Reshaping a minibinder for a DUF1694 protein

The target is a DUF1694 domain-containing protein, and the binder is a 66-residue minibinder.

Target sequence: MTDINKVIMEKAQGGVKLNPDEQRRFLGTFEERVLASCSIEQANSSLIRSHFKEMLNSIMKNCQPVIVKISPEVESSNQIFYLKTSKELGCEATIVSSDYQASPFGLIVHSDHLVQVDDKDMSQQFASLLQPAEKPVKEKRSLWKKWFG

Starting binder: SNFPFPSEKLKRVVLRILRELGKSEKDIEYLLKADDKGIYALVLKDGAAFFIYKDGSVEQVEPAQQ

This is the structural model for those sequences.
Amino acid sequence: MTDINKVIMEKAQGGVKLNPDEQRRFLGTFEERVLASCSIEQANSSLIRSHFKEMLNSIMKNCQPVIVKISPEVESSNQIFYLKTSKELGCEATIVSSDYQASPFGLIVHSDHLVQVDDKDMSQQFASLLQPAEKPVKEKRSLWKKWFG
Amino acid sequence: SNFPFPSEKLKRVVLRILRELGKSEKDIEYLLKADDKGIYALVLKDGAAFFIYKDGSVEQVEPAQQ
């Protein structure tokens, strides 16, 4: 109820923001500008994190500019990791405000123009890179669990 | 050497953090803009990390473990 009244008042003031629900979903950008994306859960995973630098390098070879948007719902240490890694590669990056906390995306890698990418999901777009040739440290977790319970 | 700070307010906050830790500007690895509302991330060479908010408040962030 209250949210519906707020939307009506914004429209009555003579301005309709272009695609505001789309911008909330895509961390301030539009779907047609997205080069790659992943969920909040994926952004917090070791799989995406450990390959992020390589994925971002690959994207940057084929498109410029490349901009990284990081959800405030991603764990804070991972937010810093993605921000730091993006800046190391010369890529613009920001952690977006809590206005975007309802978005399902943890990371949005995008440009400032229309792009043609068939599959924007990082786990599918980079499936060959993410093939498990390396094991996560599950044996260390097992030993840790055994040691402490 | 002089680290280029975006503002005097941010400089004062960062230097206060460094002083409390017994560190100097040489220990700064990154000082990165974290969002468009003026939030910054301070990352030190030893892995310590902090969010610095527009009002000058500071939140220490746990280092990533992977």

The target's site runs from E75 to S97, along a helix and a neighboring strand. Nothing here is measured: structures and binding effects alike are computed predictions. Every mutation is in the binder, and each mutant is compared with the working design, the best so far. The starting binder has no reliable placement on the target, so its residues have no established contacts.

Is Q65->N, in the loop at the binder's tail, predicted to enhance binding, harm it or be neutral? Roughly neutral. The amide side chain becomes shorter, and the binder's position stays uncertain.

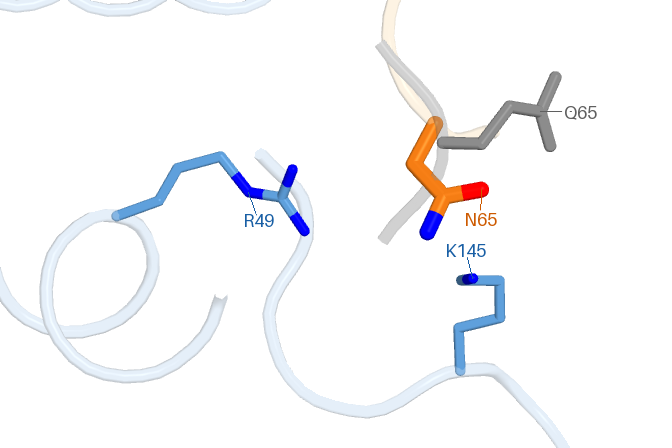
Q65->N near target R49 and K145, with the old side chain gray, the new one orange and target residues blue. These views use one predicted model apiece and draw its polar contacts as dashes; the discussion ignores those that don't recur across predictions.

How does the loop mutant D35->L bind in the model, compared with the working design? About equally. Trading a negative charge for a hydrophobic side chain produces no defined interface.

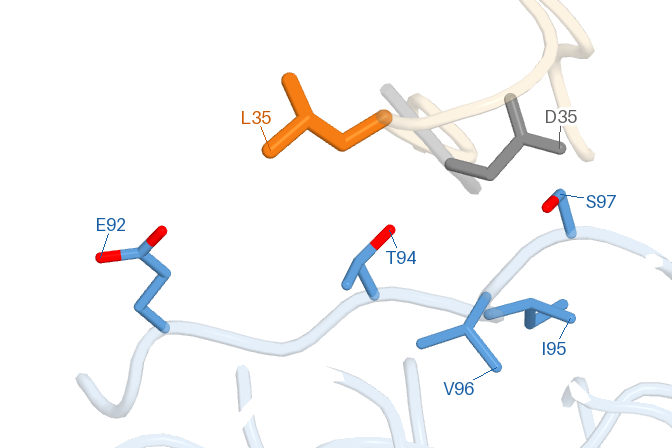
D35->L beside target T94, I95, V96 and S97.

Does A41->I, in the second strand, leave predicted binding unchanged? No, it goes down. The bulkier, branched isoleucine may be hard to accommodate, but without a dependable placement the cause is unclear.

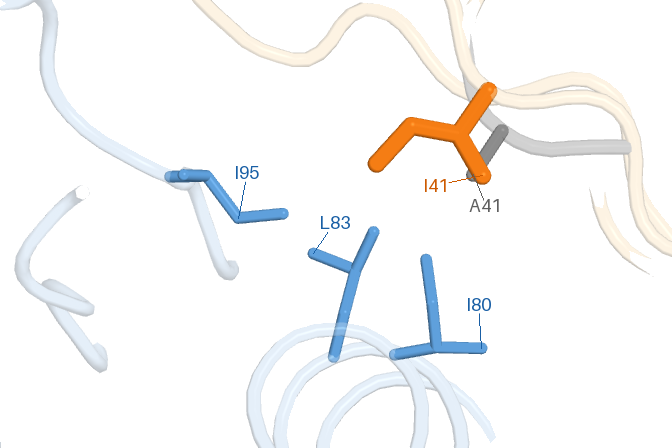
A41->I with target I80, L83 and I95.

Does K33->F/A49->K/E59->K, spanning the first, third and fourth strands, gain or lose predicted affinity? It loses affinity. The mutant is more positively charged, but no trustworthy contacts emerge to single out any mutation.

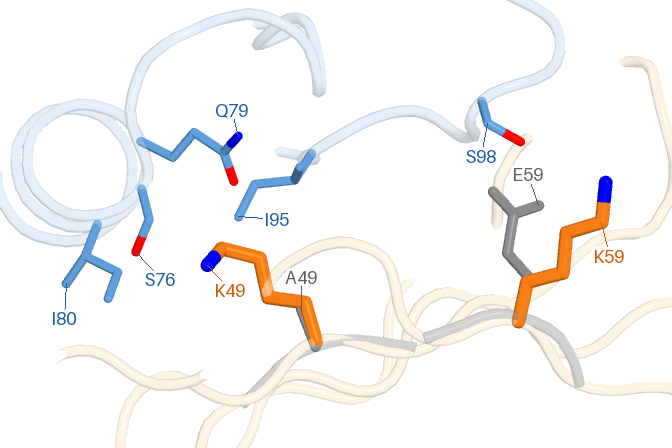
An overlay of E59->K and A49->K near target S76, Q79, I80 and I95.

Would the modelled effect of D35->H, back in the loop, be enhancing, neutral or detrimental? About neutral, and the binder is still unsettled. With histidine and leucine behaving much like aspartate, position 35 seems to matter little in this background.

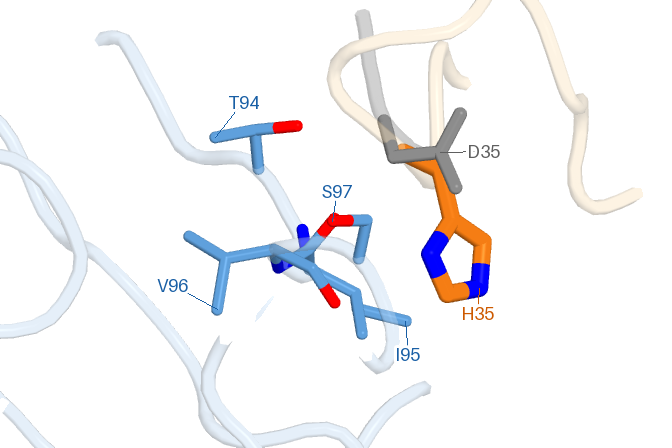
D35->H beside target T94, I95, V96 and S97.

How is A49->L, in the third strand, expected to bind relative to the working design? More weakly. No clear binding arrangement appears, so extra hydrophobic bulk here is apparently not enough to anchor the binder.

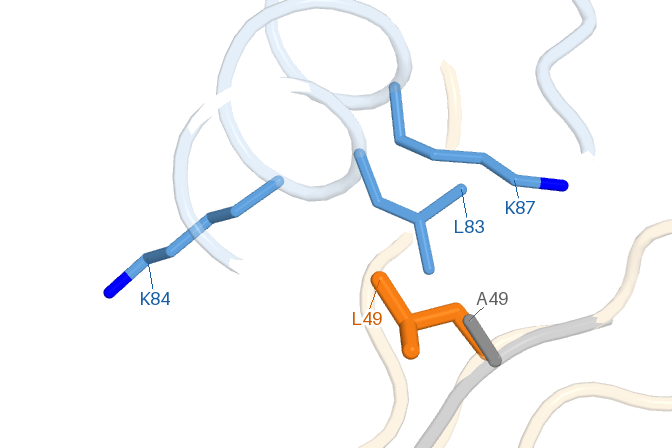
An overlay of A49->L near target L83, K84 and K87.

Is predicted binding unchanged by L32->Y/F51->Q/A64->P, which alters the first strand, third strand and tail? No, it falls. Replacing two hydrophobic strand residues with more polar ones could cost useful packing, though the placement is too uncertain to tell.

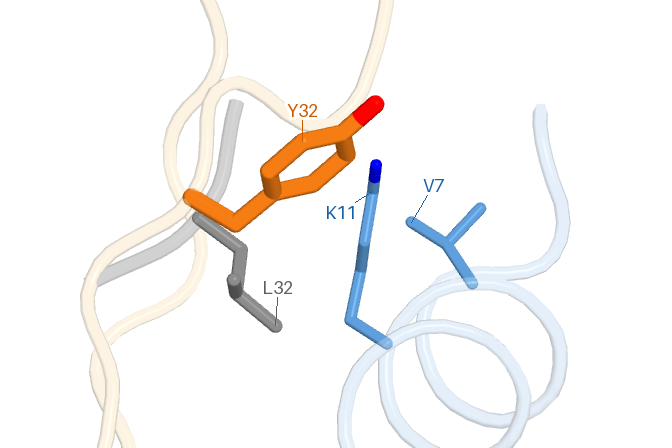
An overlay of L32->Y near target V7 and K11.

Could you say whether Y30->D/D35->M/A64->Q, in the first strand and two loops, raises or lowers computed affinity? It lowers it, again with no credible interface. Since other substitutions at 35 make little difference, suspicion leans toward losing the tyrosine ring or changing the tail. The starting sequence remains the working design.

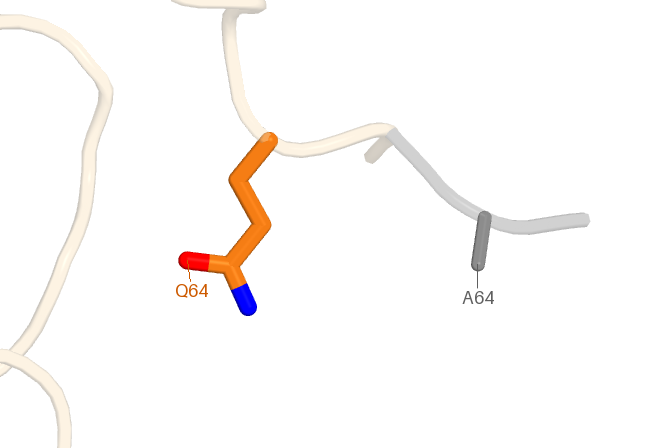
An overlay of A64->Q, with no target residue close enough to draw.

How would you class the predicted effect of A49->E/K54->A/E59->R, in the third strand, a loop and the fourth strand? Strongly enhancing, and this mutant becomes the working design. The binder now takes a well-defined position. Its E49 rests against target I80, its R59 hydrogen-bonds to target S76, and its A54 makes no lasting contact.

Glutamate's methylene groups can cover a hydrophobic neighbor while its charge stays exposed, and arginine is a long-reaching hydrogen-bond donor. Both plausibly help, but none of the mutations is tested alone. The earlier mutant with lysine at both 49 and 59 suggests that a positive charge at 59 is no guarantee.

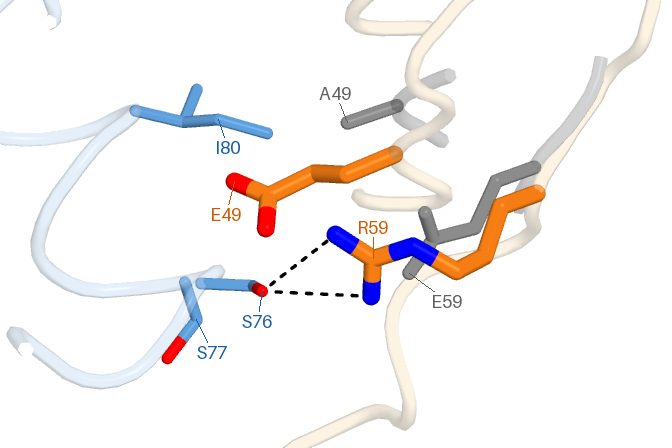
A49->E and E59->R with target S76, S77 and I80.

Binder Y30 lies against target K84 and E88 and hydrogen-bonds to E88. The binder's K33 backbone hydrogen-bonds to target K87, and its A34 touches target I95, sharing a backbone-to-backbone hydrogen bond with it. How does Y30->R/K33->L/A34->I compare in modelled binding?

It binds far more weakly, and the defined placement is lost. Arginine could in principle pair with target E88, but it lacks tyrosine's ring and brings positive charge near target K84. Isoleucine may also crowd the close backbone approach at 34.

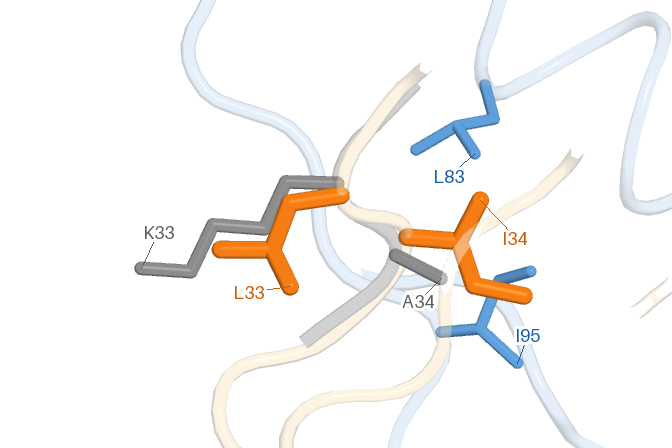
An overlay of A34->I and K33->L with target L83 and I95.

Binder A34 meets target I95, E49 leans on target I80, and F51 contacts target S76, I80 and I95. Does A34->F/E49->V/F51->Y leave predicted binding as it is?

No, it drops sharply, leaving no reliable interface. A large ring at 34 may obstruct the backbone pairing, valine has less reach than glutamate, and tyrosine adds a hydroxyl near hydrophobic side chains. Any of these could be responsible.

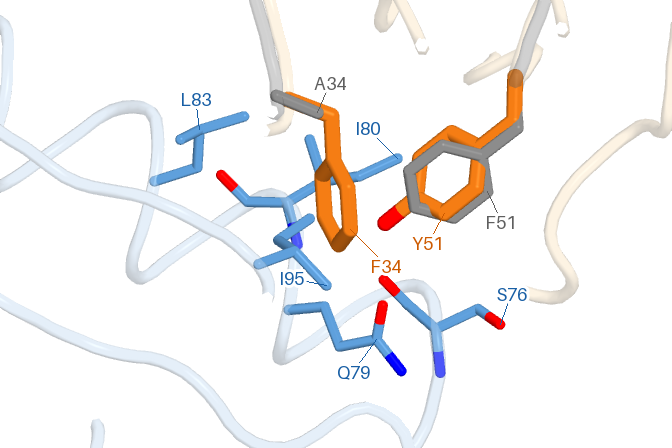
An overlay of A34->F and F51->Y near target S76, I80, L83 and I95.

Binder I39 sits in a loop, with no persistent target contact. Is I39->R expected to gain or lose affinity?

It gains affinity and becomes the working design. R39 lies against target I95, probably because its long, flexible chain reaches farther than isoleucine; no salt bridge is seen. Elsewhere, binder V61 picks up target I80, while A34 stops packing against target I95 and F51 against target S76. This single mutation earns the credit, though part of its effect may come through that small rearrangement.

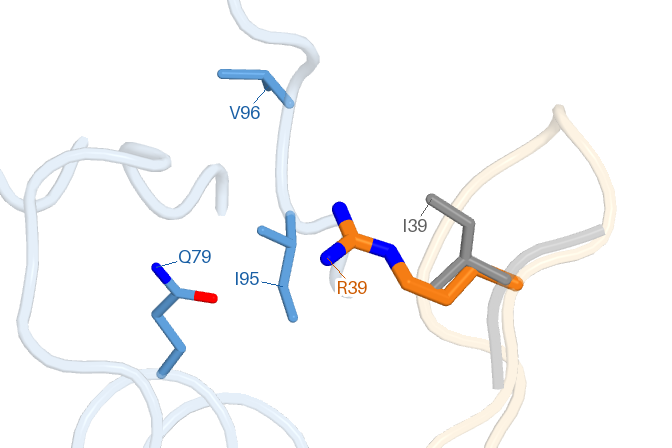
I39->R with target Q79, I95 and V96.

Binder Y30 still engages target K84 and E88, A34 keeps its backbone bond to target I95, and E62 only grazes target S77. Is Y30->M/A34->G/E62->S predicted to be helpful, neutral or harmful?

Very harmful, and the binder's position becomes uncertain. Methionine cannot replace tyrosine's hydrogen bond to target E88. Glycine can still bond through its backbone, but may make the loop too flexible.

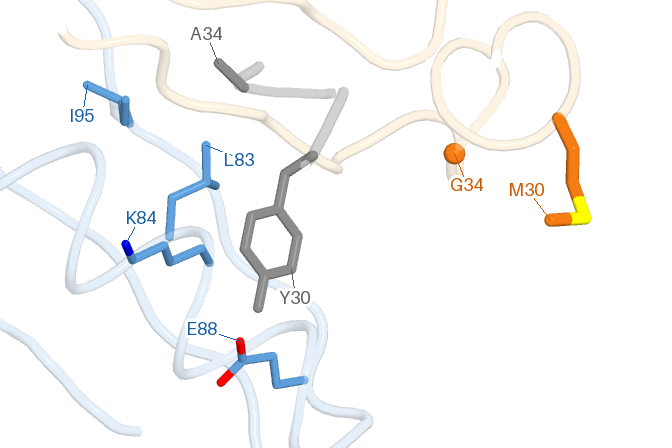
An overlay of Y30->M and A34->G with target L83, K84, E88 and I95.

Binder L32 nestles against target L83, K84 and K87, D35 brushes target T94 and I95, and R39 covers target I95. How does L32->V/D35->E/R39->E bind in the model, relative to the working design?

Much more weakly, with no dependable placement. The shorter valine may fall short of the target's leucine and lysine stems, and the helpful arginine gives way to a shorter, oppositely charged residue. Both seem likelier causes than the conservative mutation at 35.

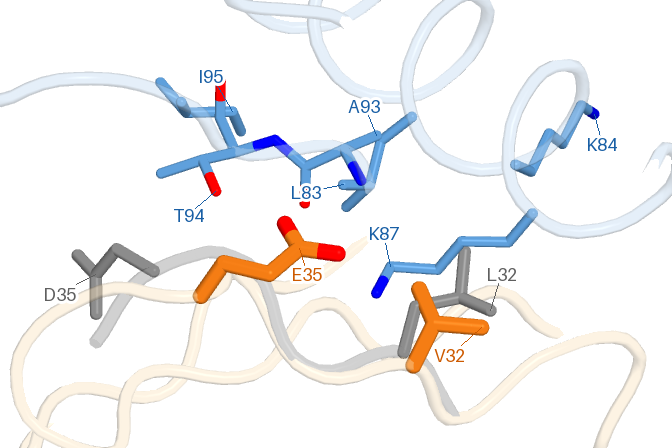
An overlay of D35->E and L32->V with target L83, K84, K87, T94 and I95.

The binder's K33 backbone bonds to target K87, its K37 lightly touches target S97, and its F51 spans target I80 and I95. Does predicted binding stay the same with K33->Y/K37->L/F51->L?

No, it falls steeply, and the interface is no longer well defined. Leucine may fill the space between the target's isoleucines less well than phenylalanine. Removing two lysines could matter too, though their contacts offer little explanation.

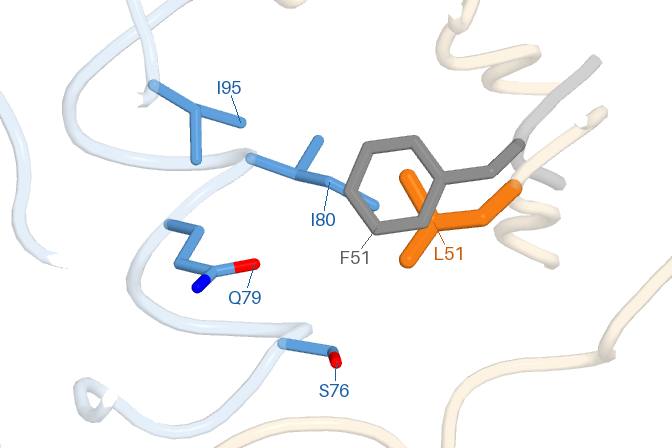
F51->L with target S76, Q79, I80 and I95.

Binder Y30 contacts target K84 and E88, A34 pairs with the backbone of target I95, and E49 rests on target I80. Would Y30->R/A34->V/E49->R gain or lose computed affinity?

It loses a great deal, along with its clear placement. The tyrosine ring is gone, a branched residue sits at the backbone pairing, and the charge at 49 is reversed. Added positive charge may also suit this lysine-bearing helix poorly, but these effects cannot be separated.

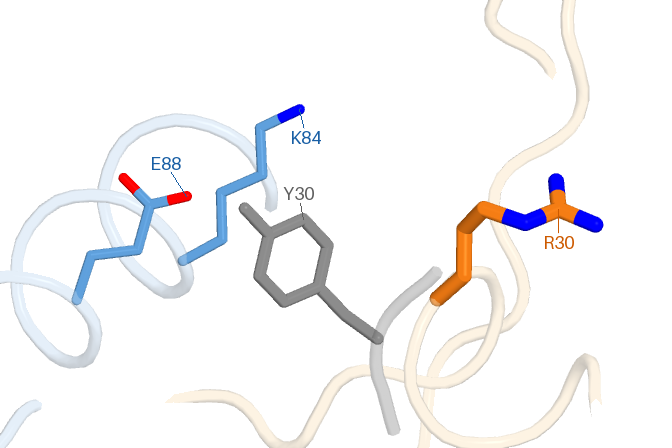
An overlay of Y30->R with target K84 and E88.

The best design overall carries I39->R/A49->E/K54->A/E59->R. It is predicted to bind far better than the start, through a confidently modelled interface.

Final binder: SNFPFPSEKLKRVVLRILRELGKSEKDIEYLLKADDKGRYALVLKDGAEFFIYADGSVRQVEPAQQ

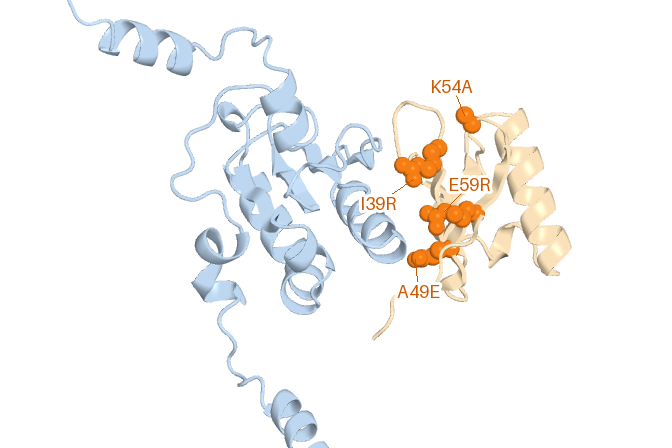
The final complex, with the target pale blue, the binder pale orange and side chains that differ from the start as orange spheres.

What does this target want from a binder? The predictions favor covering its I80 and I95. Binder F51 bridges the two, A41, E49 and V61 gather around I80, and a long arginine at 39 reaches I95. Along the target's helix, they favor leucine at binder 32 against L83, K84 and K87, tyrosine at 30 for packing and a hydrogen bond to E88, and a donor such as arginine at 59 for S76. The binder's backbone at 33 and 34 bonds to target K87 and I95, with alanine the favored residue at 34.

The predictions argue against isoleucine at binder 41 and leucine at 49, each tested alone before the binder has a defined placement. They also discourage replacing binder Y30, L32, K33, A34, R39, E49 or F51, though that evidence comes from combined mutations and cannot fix the blame on any one position.